Target, a carrier domain-containing protein from the Microgenomates group: MDKKSQIIKRLAEHIGVEPEDIDEDDAFLTDLHMNPMEMSDFVHSLTSLDLDVSHLNLAEIETIADLLEALGAVELS

Starting nanobody (VHH): QVQLVESGGGLVQAGGSLRLSCAASGFTSPPDEMYWYRQAPGKEREWVAAILVRFNFIEYADSVKGRFTISRDNAKNTVYLQMNSLKPEDTAVYYCYVYNGNKYWGQGTQVTVSA

Structure prediction before any mutation:
Amino acid sequence: MDKKSQIIKRLAEHIGVEPEDIDEDDAFLTDLHMNPMEMSDFVHSLTSLDLDVSHLNLAEIETIADLLEALGAVELS
Amino acid sequence: QVQLVESGGGLVQAGGSLRLSCAASGFTSPPDEMYWYRQAPGKEREWVAAILVRFNFIEYADSVKGRFTISRDNAKNTVYLQMNSLKPEDTAVYYCYVYNGNKYWGQGTQVTVSA
């Protein structure tokens, strides 16, 4: 399972939905209804996937796609 | 040994302002994720505002945007909530919440907004 799929699976588990119900263009706050504490909990959990979250700028991260790009977890090639 | 002490609550008329403080002490390192929550009678506790310094992130619940401002005094390990244009529906016990690897809640301070 690639990193993008692992991140999406982790998010789905965190908010209680199926991974296929998640759209990368969904906004964490407005579409997924995650408050900042829930976002922080989710982001910190990603360290178990060997992802470096210490330099994330959450002010620039609105959507799941924004997070995937910031973590380098996009399938661009 | 860790303590979160909220203060600044009280009774105010609609349209008025209050400034809440949450003084954090007993931490071995300064906390960088600080939040305000509130709980109105008969309702569940709800998030109000967050300041996450490490993540360069400040955000508010839609119901308070433009009226409330969260800020932090790093030298005093104190987070503030400036509440302007208060409405009766803002009446609640306001709680400070801090995360620094462990989760800590304050005792709460009552805010009452009369019509």

The site comprised the target's helical residues Leu29, Pro36, Met37, Met39, Ser40, Asp41, Val43, His44, Leu58 and Ala59, plus loop residues Asn35 and Val53 through Asn57. Numbering is sequential along each chain and follows no antibody scheme. All structures and binding effects were computed, not measured. Each step was compared with the baseline, the best design up to then.

## Step 1: positions 52 and 97

Together, p.Leu52Glu in CDR2 and p.Tyr97Phe in CDR3 were predicted to bind worse than the start. They added a charge and removed a hydroxyl, but neither design could be placed reliably on the target, so contacts offered no explanation.

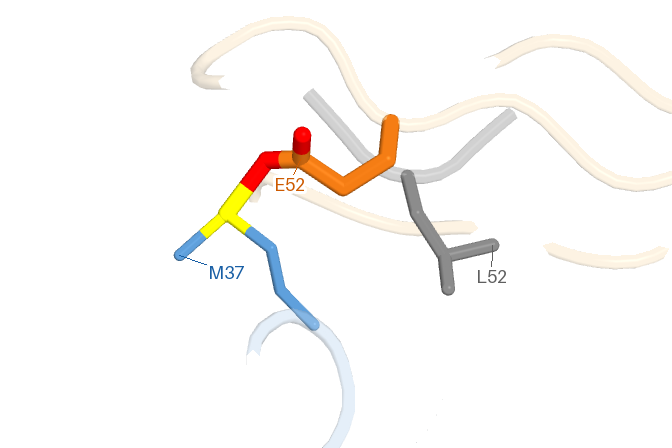
p.Leu52Glu near target Met37, with the old binder overlaid on the new pose (old side chain gray, new orange, target blue). The close-ups each come from a single predicted structure, whose polar contacts are dashed; some don't hold up in repeat predictions, and the text doesn't count them.

## Step 2: positions 35 and 56

The pair p.Tyr35Phe in CDR1 and p.Asn56Ile in CDR2 was computed to be unfavorable. Both removed polar groups, and the binding mode remained uncertain.

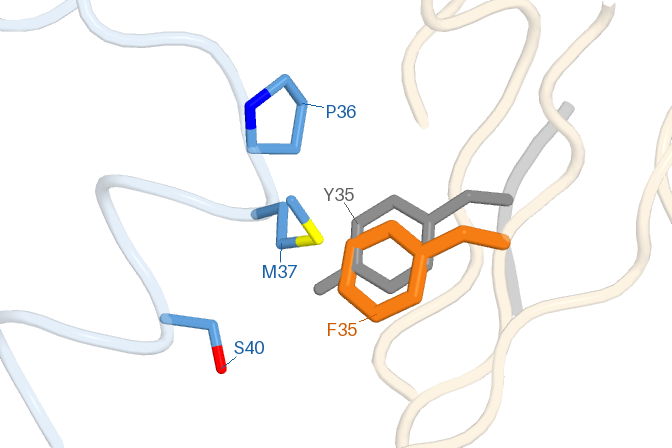
p.Tyr35Phe with target Pro36, Met37 and Ser40.

## Step 3: position 35

Alone, p.Tyr35Leu was predicted to be damaging. An aliphatic side chain replaced the ring, again without a trustworthy pose to interpret.

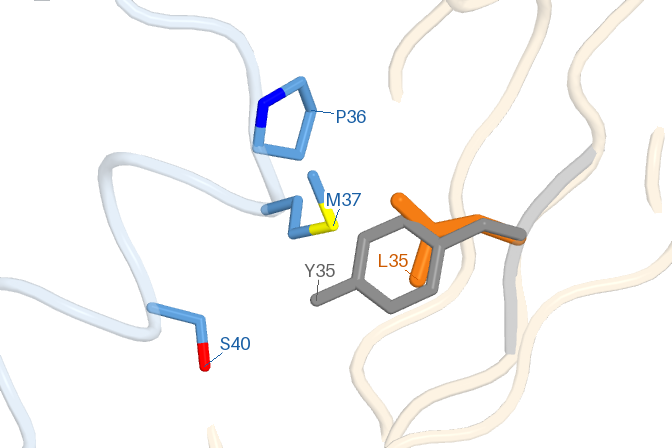
p.Tyr35Leu beside target Pro36, Met37 and Ser40.

## Step 4: position 57

With p.Phe57Asn in CDR2, the nanobody was predicted to bind worse. Trading an aromatic ring for a small amide left its placement unresolved.

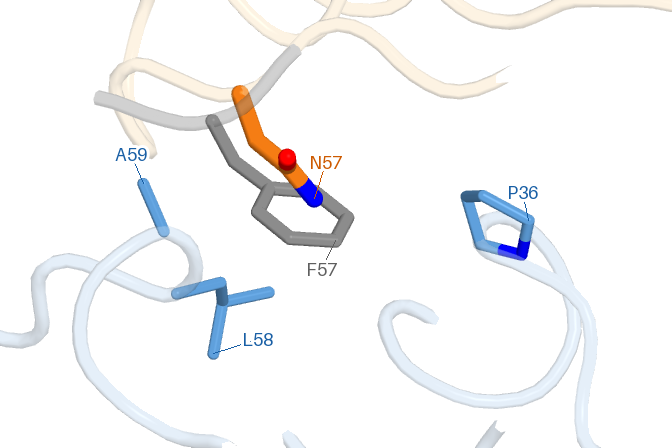
p.Phe57Asn near target Pro36, Leu58 and Ala59.

## Step 5: positions 55 and 57

Combining p.Phe55Trp and p.Phe57Ala in CDR2 was computed to be unfavorable. One ring grew and the other disappeared, but no dependable contacts emerged. The start remained the baseline.

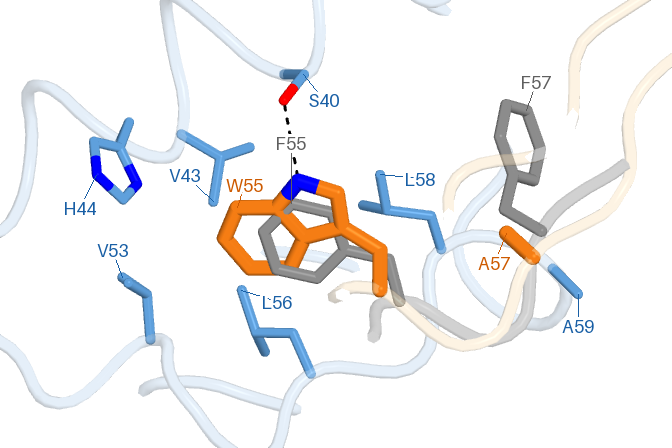
p.Phe55Trp and p.Phe57Ala with target Val43, His44, Leu58 and Ala59.

## Step 6: position 57

The change p.Phe57Trp was predicted to be advantageous and was carried forward. A credible pose appeared, with Trp57 against target Leu29, Pro36, Met39, Leu58 and Ala59. The broad indole probably covered this hydrophobic patch more fully than phenylalanine, asparagine or alanine could.

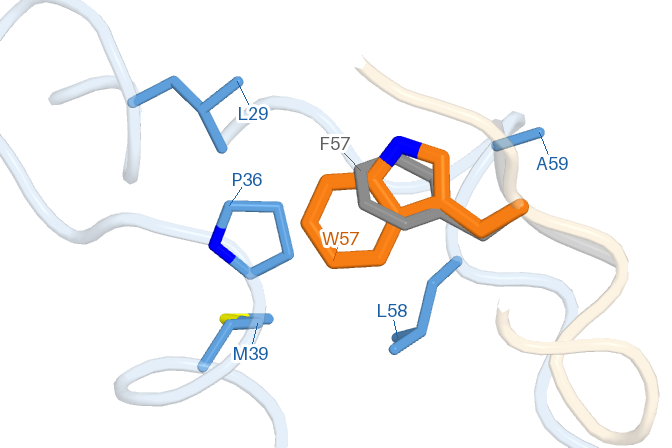
p.Phe57Trp among target Leu29, Pro36, Met39, Leu58 and Ala59.

## Step 7: positions 52 and 55

A variant with p.Leu52Gly and p.Phe55Leu was predicted to bind far worse. Leu52 had only grazed target Pro36, Ser40 and Leu58. Phe55 had rested against target Val43, His44, Leu56 and Leu58, with a hydrogen bond between its backbone and that of Leu58. Lost ring packing or glycine's flexibility might explain why the pose became uncertain.

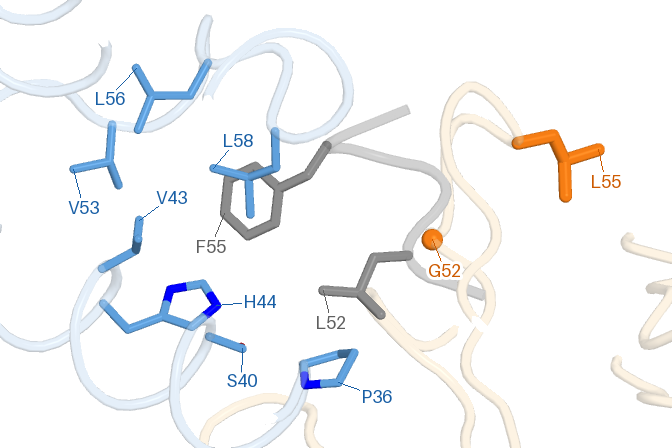
p.Leu52Gly and p.Phe55Leu overlaid on the earlier pose, with target Pro36, Val43, His44 and Leu58.

## Step 8: positions 56 and 59

The CDR2 changes p.Asn56Phe and p.Glu59Val were computed to be favorable, and both joined the baseline. Phe56 kept contact with target Asn57 but lost Asn56's hydrogen bond to it. Glu59 had touched target Leu29 and Pro36, whereas Val59 touched only Pro36. Removing a charge from these nonpolar surroundings may have helped, though neither change was tested alone.

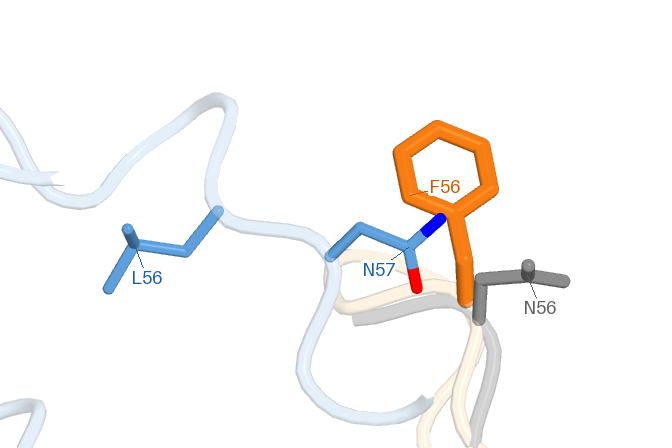
p.Asn56Phe beside target Leu56 and Asn57.

## Step 9: positions 55 and 56

Introducing p.Phe55Asp with p.Phe56Ala was predicted to be damaging. The rings had met target Val43, His44 and Leu58 from position 55, and target Asn57 from position 56. The variant lacked a reliable pose, perhaps because it shed packing surface and brought a carboxylate toward hydrophobic residues.

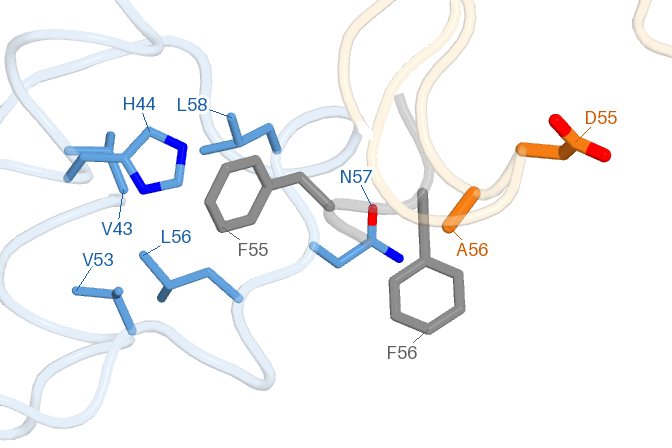
p.Phe55Asp and p.Phe56Ala overlaid on the earlier pose, with target Val43, His44, Asn57 and Leu58.

## Step 10: position 35

The change p.Tyr35Val was predicted to be tolerated, leaving the baseline unchanged. Val35 kept tyrosine's contact with target Met37 but lost Pro36, which binder Leu52 now met. Framework Trp47 gained target Met37 and lost Asn35. Binder Glu33 lost hydrogen bonds to target Ser40 and His44 and lay near the similarly charged Asp41. Gains and losses apparently balanced.

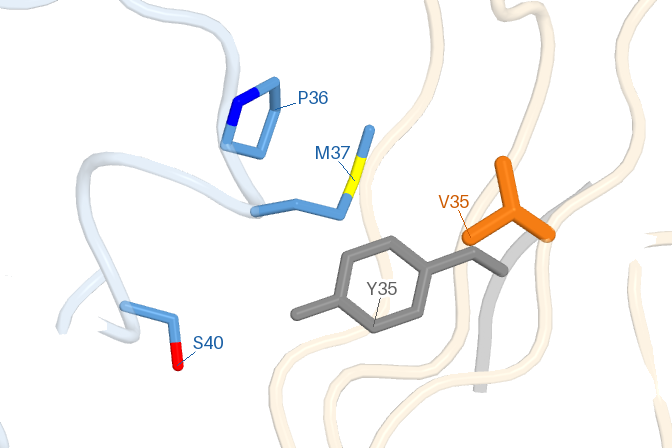
p.Tyr35Val with target Pro36, Met37 and Ser40.

## Step 11: positions 55 and 57

Pairing p.Phe55Leu with p.Trp57Leu was computed to be strongly unfavorable. Both aromatic residues had contacted target Leu58 and its surroundings, and without them the pose was doubtful. Since leucine is also hydrophobic, size and shape probably mattered.

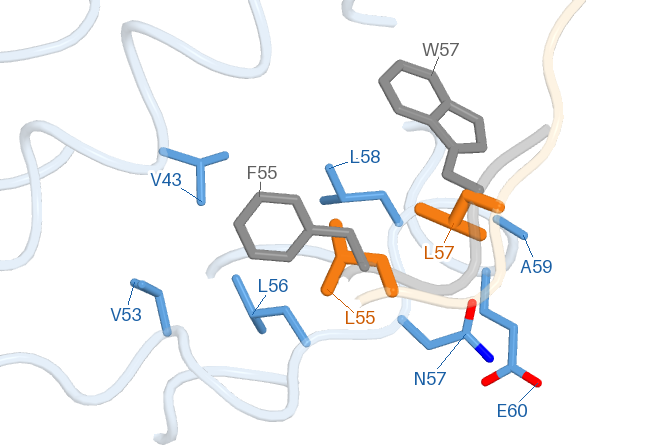
p.Phe55Leu and p.Trp57Leu overlaid on the earlier pose, with target Val43, Leu56, Leu58 and Ala59.

## Step 12: position 56

With p.Phe56Tyr, the design was predicted to bind about equally well, and Phe56 stayed. Either ring lay against target Asn57, suggesting that the hydroxyl added little.

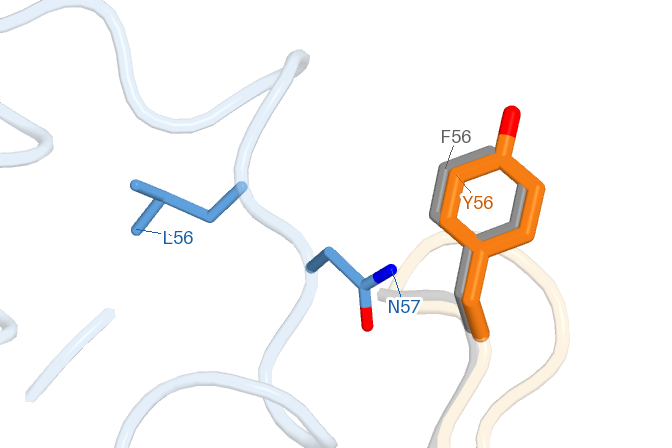
p.Phe56Tyr beside target Leu56 and Asn57.

## Step 13: positions 55 and 97

Jointly, p.Phe55Asn and p.Tyr97Glu were predicted to be severely damaging. Polar groups replaced the Phe55 ring beside target Val43, His44 and Leu58 and the Tyr97 ring against target Met37. Either loss could have unsettled the pose.

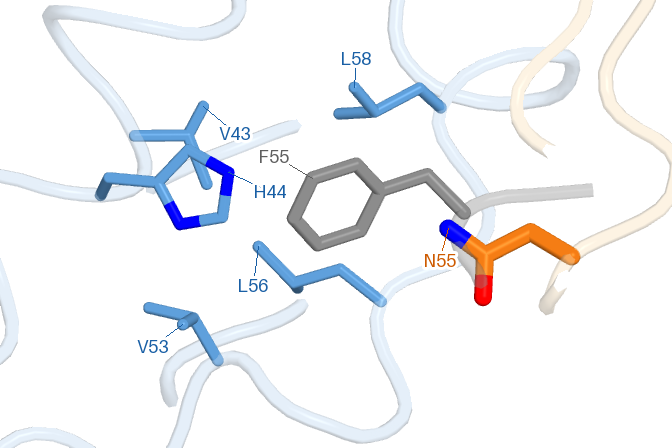
p.Phe55Asn overlaid on the earlier pose, with target Val43, His44 and Leu58.

## Step 14: position 55

On its own, p.Phe55Ser was computed to be highly unfavorable. No convincing pose remained, and here position 55 alone was responsible. Serine could in principle make the same backbone hydrogen bond to target Leu58, so the missing ring was the likely cause.

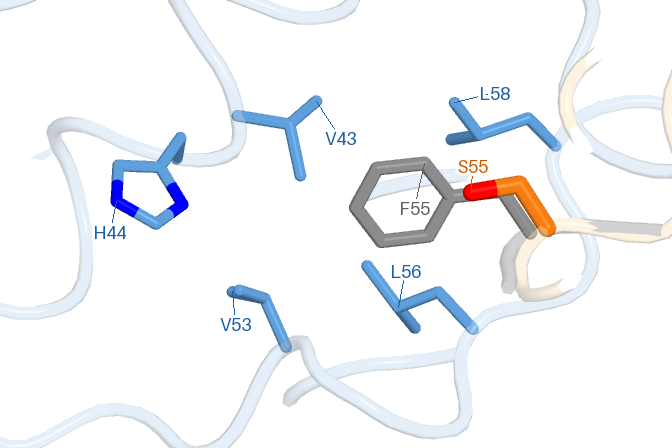
p.Phe55Ser among target Val43, His44, Val53, Leu56 and Leu58.

## Step 15: positions 33 and 55

Carrying p.Glu33His in CDR1 and p.Phe55Asn, the nanobody was predicted to bind much worse. Glu33 had hydrogen-bonded to target Ser40 and His44, and the variant's contacts could not be assigned. Given step 14, losing Phe55 may have been enough.

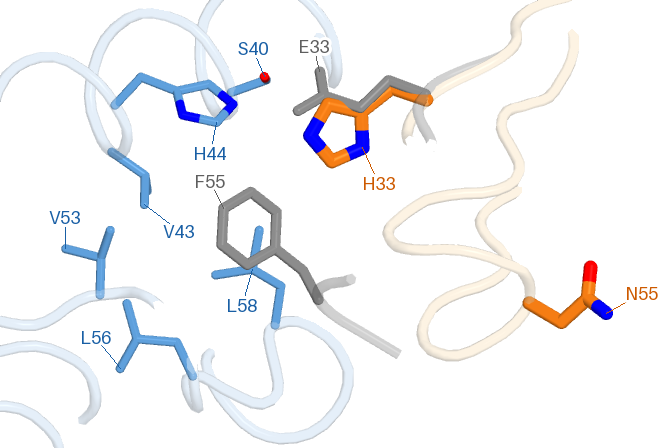
p.Glu33His and p.Phe55Asn overlaid on the earlier pose, with target Ser40, Val43, His44 and Leu58.

## Step 16: positions 55 and 57

The combination of p.Phe55Val and p.Trp57Tyr was predicted to be very damaging. The new pose was unreliable, but these smaller side chains presumably could not reproduce the packing around target Leu58.

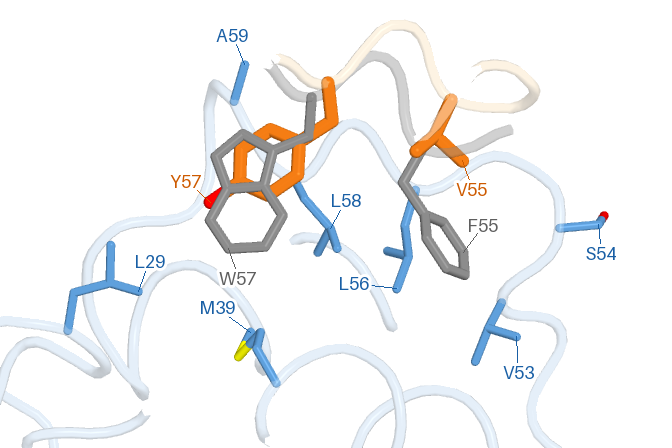
p.Phe55Val and p.Trp57Tyr overlaid on the earlier pose, with target Leu29, Met39, Val53 and Leu58.

## Step 17: positions 35 and 52

With p.Tyr35Val and p.Leu52Ile, the design was predicted to bind far better and became the baseline. Leu52 had only brushed target Ser40 and Leu58, whereas Ile52 sat against Pro36 and Met37. Val35 kept target Met37 but lost Pro36, and binder Glu33 and Trp47 also gained Met37.

There were apparent costs. Binder Ala50 lost target Pro36, while Glu33 again gave up its hydrogen bonds to target Ser40 and His44 and approached Asp41. Because p.Tyr35Val alone had been neutral, Ile52 made the difference in this background, plausibly through the fit of its beta-branched side chain. Whether it needed Val35 was untested.

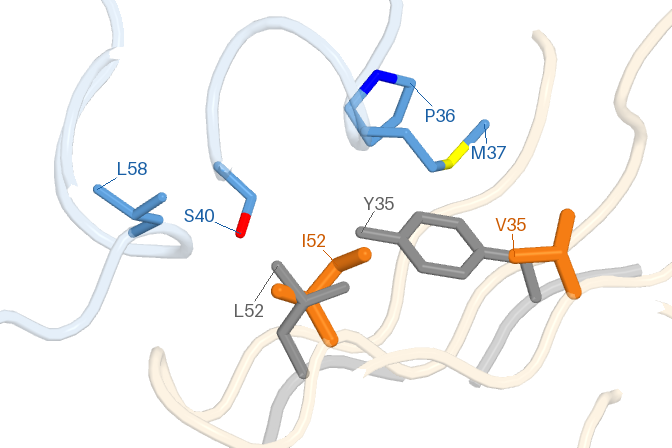
p.Tyr35Val and p.Leu52Ile with target Pro36, Met37, Ser40 and Leu58.

## The resulting design

The best design carried p.Tyr35Val, p.Leu52Ile, p.Asn56Phe, p.Phe57Trp and p.Glu59Val. It was predicted to bind far better than the start, with moderate confidence in the modelled interface.

Final sequence: QVQLVESGGGLVQAGGSLRLSCAASGFTSPPDEMVWYRQAPGKEREWVAAIIVRFFWIVYADSVKGRFTISRDNAKNTVYLQMNSLKPEDTAVYYCYVYNGNKYWGQGTQVTVSA

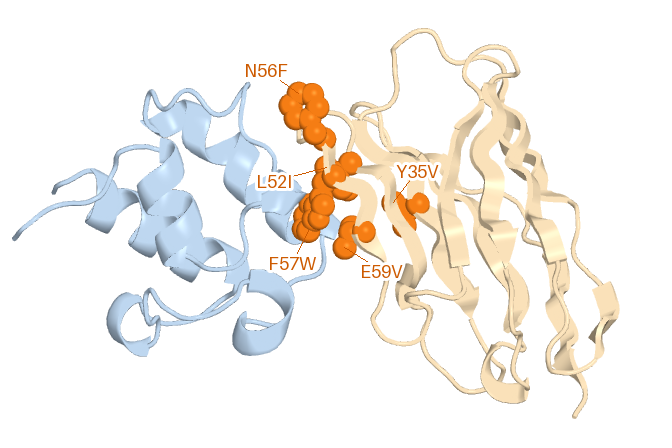
The final complex, with the target pale blue, the binder pale orange and side chains differing from the start as orange spheres.

The predictions favored a mostly hydrophobic interface led by CDR2. At its center were Trp57, spanning the target patch around Leu29, Pro36 and Met39, and Phe55, lying among target Val43, His44, Val53, Leu56 and Leu58 with a backbone hydrogen bond to Leu58. Compact, branched Ile52 and Val35 joined framework Trp47 around target Pro36 and Met37.

Elsewhere, binder position 56 accepted phenylalanine or tyrosine, nonpolar Val59 met target Pro36, and the untested Arg54 hydrogen-bonded to target His44. Shape appeared to matter more than preserving every side-chain hydrogen bond. Above all, the predictions argued against smaller or polar replacements at binder positions 55 and 57.